Engineer: The starting design is a 91-residue minibinder against a DUF4468 domain-containing protein from Bacteroidota.

Target: MIMKKTILTISLLVAISINIVGQNDTGFNSVPVVNGKVVFEQFIITNPDYSADQNYAQLQKWVKSRYSGSPLLSGIRFDEKSNFVTVSAAANLVLPVNSAGVREEMIINYRFDATMTGAGCMVVIRDITYQSPKKDGDSFFSKKYTAEQTITDSSVNTPGAEGELRSNLRKASLDFFNGLYSEFNSLF

Starting binder: DFSGLTEEQIAEARRLFEEQFPDADFDEYLGMDENRVFTFLRDKARGVRDDPERYEKVLDILRAFFVGEDVEPIYPEDGGPPYYIILREKQ

In silico complex, binder last:
């Protein structure tokens, strides 16, 4: 009885530890800054039954499907020698309701870099900028702001309506990128 | 970086780039990470997406920087503006 319970407890702890280590943690609670740049970085453990080349083929298929058909024009660049892809993308980002009862909208631009190896895939999101959506009849986008100027801990610590906007932009950005990493993690 | 471009290729890229972006410093972009230049040019293509002549000029700049790669704009079947660009090594 005691030996059976002890064995089960050890097996459960090992299984929990293996599951925790084998599952990728894609939840960002704050905006990472590396050498003064906003950079989201996750290593995604891939299915060990498949080679790096097989997983890279799946990555290519997903990227084409995920980023096709966007009116905001995605750019996809494949480097098949390195099992690497970079995506230049934009999306409409609906912000949380502000103190005026309004949900602001922004275009978020970002770079998504993925490098597939035999151990897994390094996924880096960087070069993040924001701008107001294009109005009907306009052929150009409004002024851009960087993530470094807007969603960092220091940037959101700003009084008034500007601080509220930056804080809401940060919340929406974290939700967006956490969602994107969750989508990516589910592929493998 | 673009250190593999010949002087003739750099001159062509400069000519096309400066025609479209006269206020930008071409030499700054020539020294950048390639994928950052790709990101910049994709964003500029988006800004002129509804203007086929200007859009094609931005694609020509992409082609001049990314020598040895195919630049494939993808259009919807209904003939509307393009909705993504794919680059990959030729052959």

How does the binder sit?

Analyst: Every structure and outcome here comes from computation, not from measurement. The binder's second strand pairs with a target strand: binder I85 makes backbone hydrogen bonds with target S74 and I76, and binder L87 with I76 and F78. The binder's third helix lies against the target's sheet and reaches its loop at L72 and L73. Salt bridges join binder E34 and E69 to target R77, and binder D33 to target R111.

Engineer: Call the best design so far the reference. What does L87Y, in the binder's second strand, do?

Analyst: It comes out far behind in the prediction. Besides pairing its backbone with the target, L87 rests against target R77, whereas the tyrosine variant cannot be placed reliably. The larger, hydroxyl-bearing side chain may fit poorly, but there are no dependable contacts to confirm it. The start remains the reference.

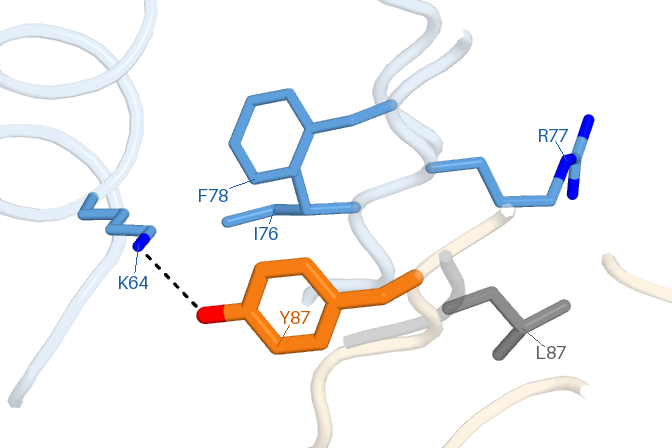
Binder L87Y beside target K64, I76, R77 and F78, with the old side chain gray, the new one orange and target residues blue. Only one of the repeated predictions is pictured each time, with dashes for its possible hydrogen bonds; the description keeps to bonds found in a majority of the models.

Engineer: And D33Y, in the binder loop just before the third helix?

Analyst: Predicted binding is much weaker, so D33 stays. Aspartate pairs with the positive charge of target R111, which tyrosine cannot do. Lost charge or added bulk could be responsible, but the variant has no convincing placement to inspect.

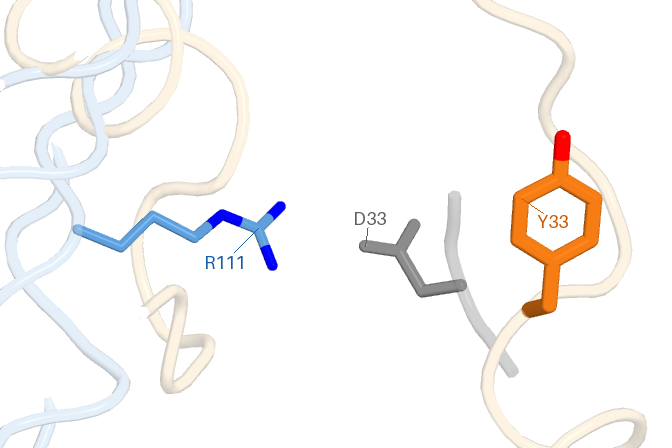
Binder D33Y near target R111, with the variant laid onto the earlier pose.

Engineer: What about E69K in the binder's first strand, together with I85L in its second?

Analyst: The pair falls far behind in the prediction and is dropped. Lysine puts a positive charge where E69 pairs with target R77, while leucine reshapes a side chain that lies against target L73. Repulsion is plausible, but the arrangement is uncertain and neither swap is tested alone.

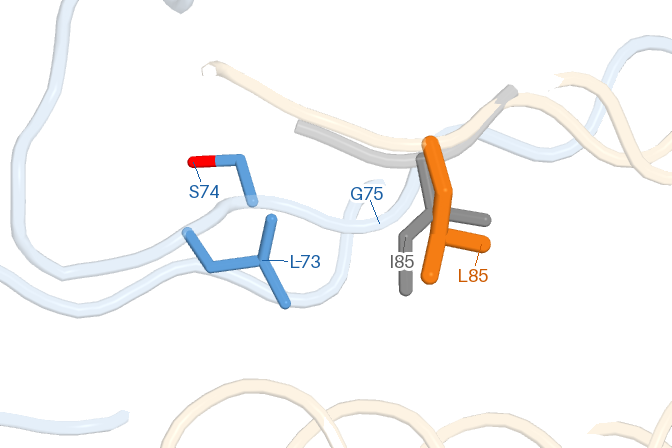
Binder I85L with target L73, S74 and G75.

Engineer: How does I85Q fare by itself in that second strand?

Analyst: It gives far weaker predicted binding, and the reference stands. The binder sits differently, and Q85 keeps neither the packing against target L73 nor the backbone bonds to S74 and I76. Isoleucine is nonpolar and branches next to the backbone, which favors strands, so it may support the pairing in a way glutamine does not.

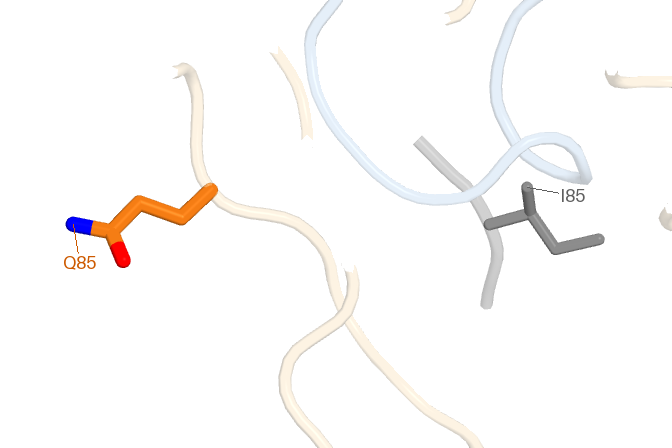
Binder I85Q, with the old binder laid onto the new pose.

Engineer: The next step is Y55F, in the binder's fourth helix.

Analyst: That comes out ahead in the prediction and becomes the reference. Y55 only grazes target L73, while F55 packs against it. Removing the hydroxyl may suit this nonpolar neighbor. Elsewhere, binder N35, T39 and I86 gain contacts with target R111, S88 and K64, respectively, and binder Y84 loses one with S74, so the cause need not be local.

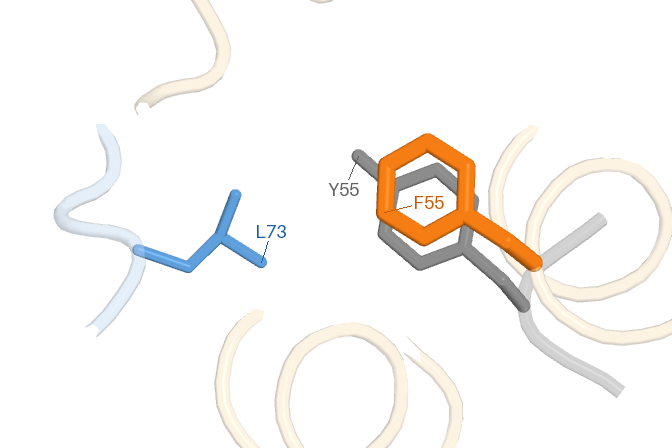
Binder Y55F beside target L73.

Engineer: Back in the binder's second strand, what does I85W do?

Analyst: Predicted binding weakens sharply, so isoleucine is kept. W85 lies against target K64, I76 and F78, but gives up L73 and both backbone pairings. Binder E89 also loses its salt bridge to target K81. The large ring seems to find new contacts at the expense of the strand's alignment.

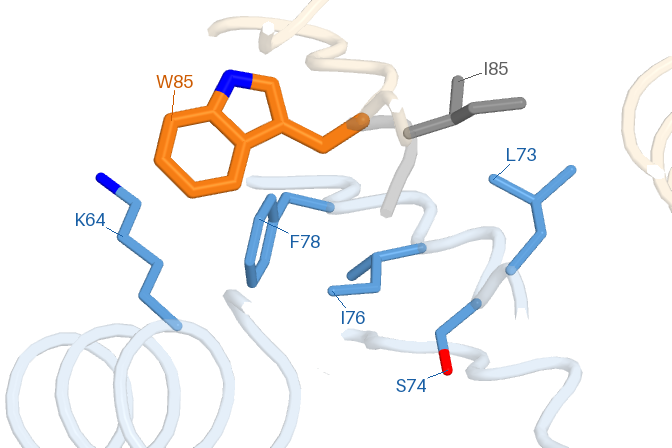
Binder I85W among target K64, L73, S74, I76 and F78.

Engineer: And D33E, in the loop before the binder's third helix?

Analyst: Predicted binding is stronger, and E33 joins F55 in the reference. Both acids form a salt bridge with target R111, and binder N35 stops packing against that arginine. Glutamate's extra methylene might ease the reach, but the contacts do not clearly explain the gain.

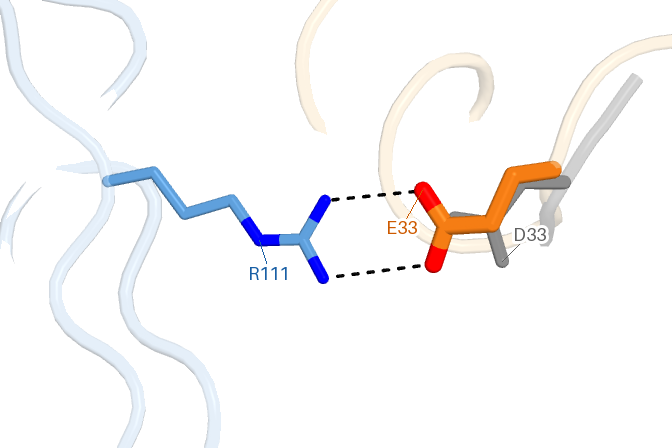
Binder D33E beside target R111.

Engineer: What happens with R42I in the binder's third helix plus Y84Q in its second strand?

Analyst: Together they come out ahead in the prediction, and both are carried forward. R42 packs against target S74 and S88 and hydrogen-bonds to S88, while the compact I42 rests on G75 and S88. Y84 lies against target S68 and I76. Q84 keeps I76, adds Y67, and hydrogen-bonds to the backbone of K64 and Y67, a job that suits an amide.

Binder R46 also trades its hydrogen bonds to target N109 and Q131 for ones to the backbone of L73 and S88, and binder N35 gains one to T86. The new bonds may help, but neither swap can take the credit alone.

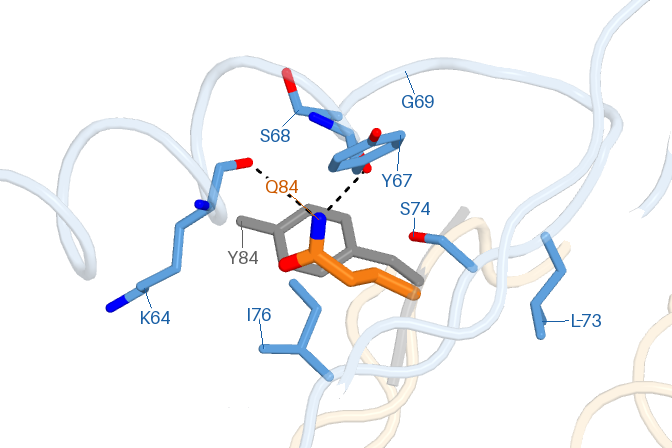
Binder Y84Q with nearby target residues, including K64, Y67, S68 and I76.

Engineer: How about R36W, also in the binder's third helix?

Analyst: The prediction is about level, so R36 remains. Arginine only brushes target R111, and tryptophan only brushes R111 and D127. The position seems too peripheral for this change of charge and size to matter much.

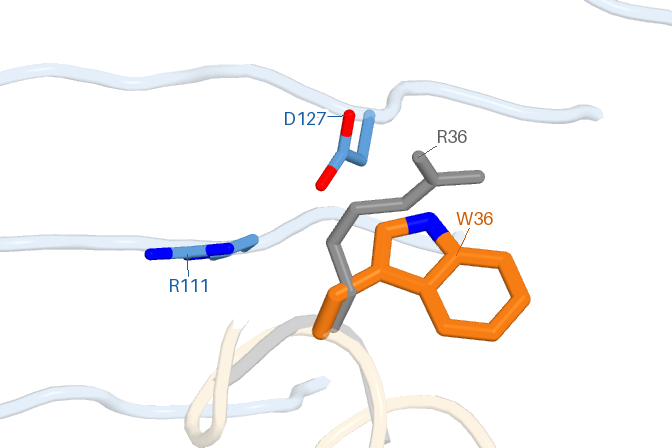
Binder R36W near target R111 and D127.

Engineer: What does E69F do in the binder's first strand?

Analyst: It lands far behind in the prediction and is set aside. Phenylalanine cannot replace the salt bridge to target R77, and no trustworthy arrangement emerges. Since this swap stands alone, it suggests the acid matters here, which also fits the step containing E69K.

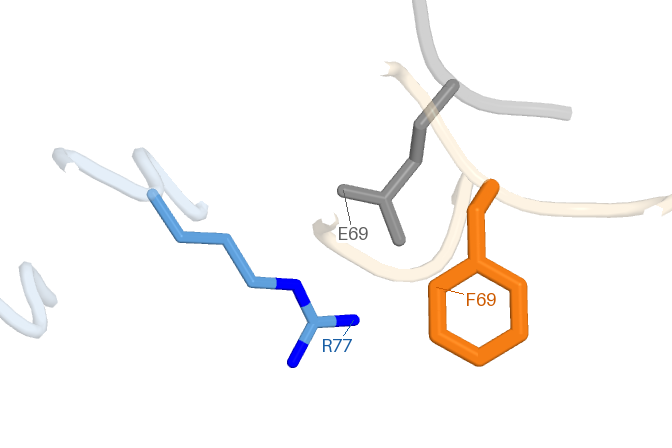
Binder E69F near target R77, with the variant laid onto the earlier pose.

Engineer: And F55Y, restoring tyrosine in the binder's fourth helix?

Analyst: Predicted binding hardly changes, and F55 stays. Packing against target L73 fades to a light touch again. The earlier advantage of phenylalanine may depend on the surrounding sequence, which has since changed.

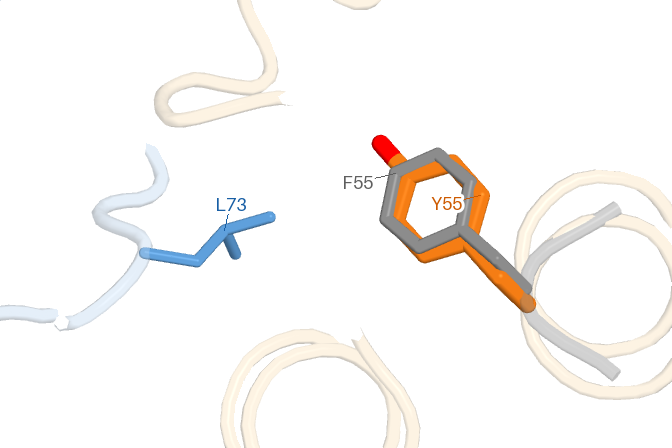
Binder F55Y beside target L73.

Engineer: The next step combines T39Y in the binder's third helix with I86V in its second strand.

Analyst: It roughly ties in the prediction, so neither is kept. T39 packs against target S88 and R111, while Y39 both packs and hydrogen-bonds with T86 and R111. The smaller V86 retains target F78 but loses K64. Binder R49 gains a bond to the backbone of target S70, but binder E33 loses its salt bridge and N35 its hold on target T86. Gains and losses may cancel.

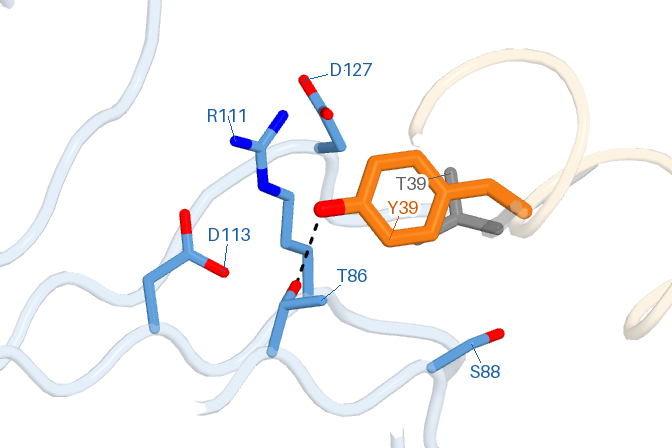
Binder T39Y among target T86, S88, R111, D113 and D127.

Engineer: What about E33D, returning that binder loop to aspartate?

Analyst: Predicted binding is much the same, and the reference keeps E33. The salt bridge to target R111 dwindles to a marginal contact without a clear cost. That bridge therefore seems dispensable in this setting, and its loss alone may not explain D33Y.

Engineer: And the step just before that one, with E33Q in the same loop and R46T in the binder's third helix?

Analyst: That pair comes out far behind the same reference in the prediction and is dropped. Neutral Q33 loses the salt bridge to target R111. Short T46 loses arginine's packing against target L72, L73 and A90 and its hydrogen bonds to L73 and S88. The binder shifts, and its R49, F55 and P82 all leave L73. Losing the long arginine may unseat this region, though the swaps are not separated.

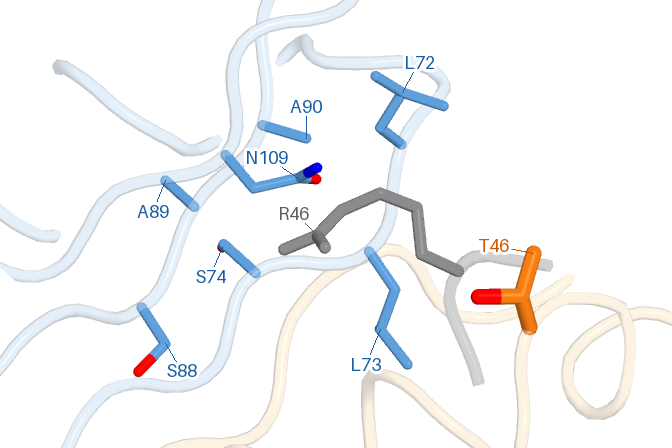
Binder R46T with nearby target residues, including L72, L73, S88 and A90.

Engineer: How does E33D alone compare?

Analyst: It stays level in the prediction while also giving up the bridge to target R111. That points tentatively to binder R46 as the larger loss in the pair, although aspartate keeps a charge that glutamine lacks.

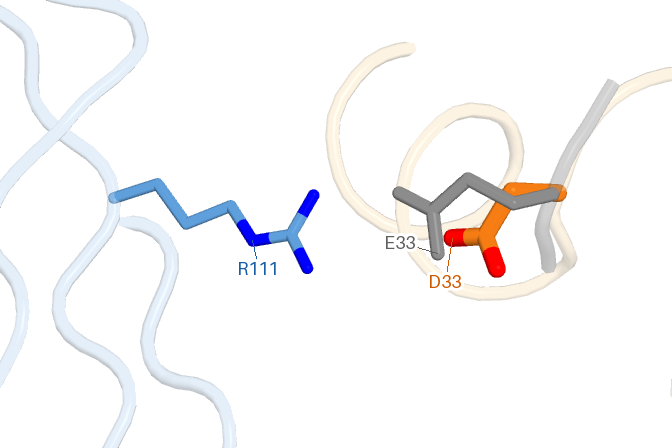
Binder E33D beside target R111.

Engineer: What do Q84M and L87F do together in the binder's second strand?

Analyst: They leave predicted binding about unchanged and are not adopted. M84 replaces glutamine's hydrogen bonds with packing against target K64, Y67 and I76. F87 preserves leucine's backbone pairing and its contact with target R77. An aromatic ring can thus fit here, so the L87Y result may reflect the hydroxyl or the earlier sequence.

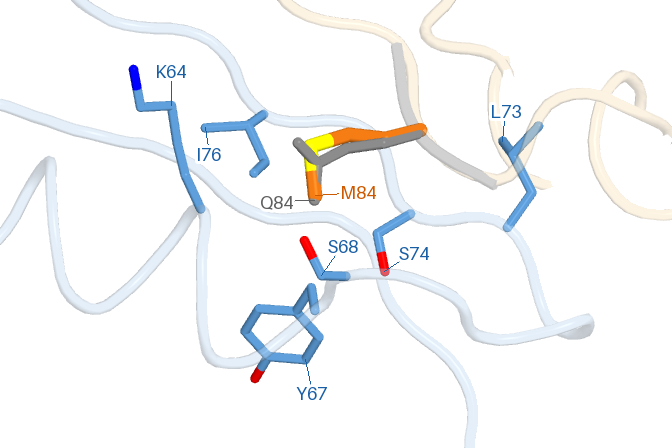
Binder Q84M with nearby target residues, including K64, Y67 and I76.

Engineer: Which design is best overall?

Analyst: The one carrying D33E, R42I, Y55F and Y84Q, which has a confidently modelled interface and far stronger predicted binding than the start.

Final binder: DFSGLTEEQIAEARRLFEEQFPDADFDEYLGMEENRVFTFLIDKARGVRDDPERFEKVLDILRAFFVGEDVEPIYPEDGGPPYQIILREKQ

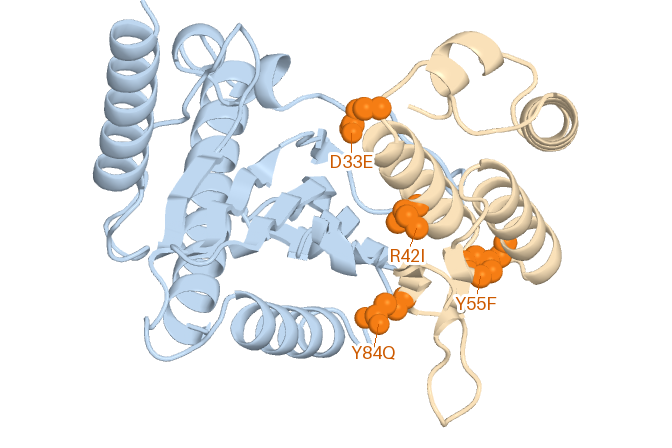
The final complex, with the target pale blue, the binder pale orange and side chains that differ from the start as orange spheres.

Engineer: What does this target want from a binder?

Analyst: The predictions favor a strand paired with target S74, I76 and F78, with isoleucine at binder position 85 and a nonpolar residue such as leucine at 87. They favor binder E69 facing target R77, an acid at binder position 33, and binder R46 reaching target L73 and S88. Binder I42 and Q84 are favored as a pair, F55 helps in only one setting, and positions 36, 39 and 86 tolerate the swaps tried. They argue against glutamine or tryptophan at 85, tyrosine at 33 or 87, removing the acid at 69, and giving up E33 and R46 together.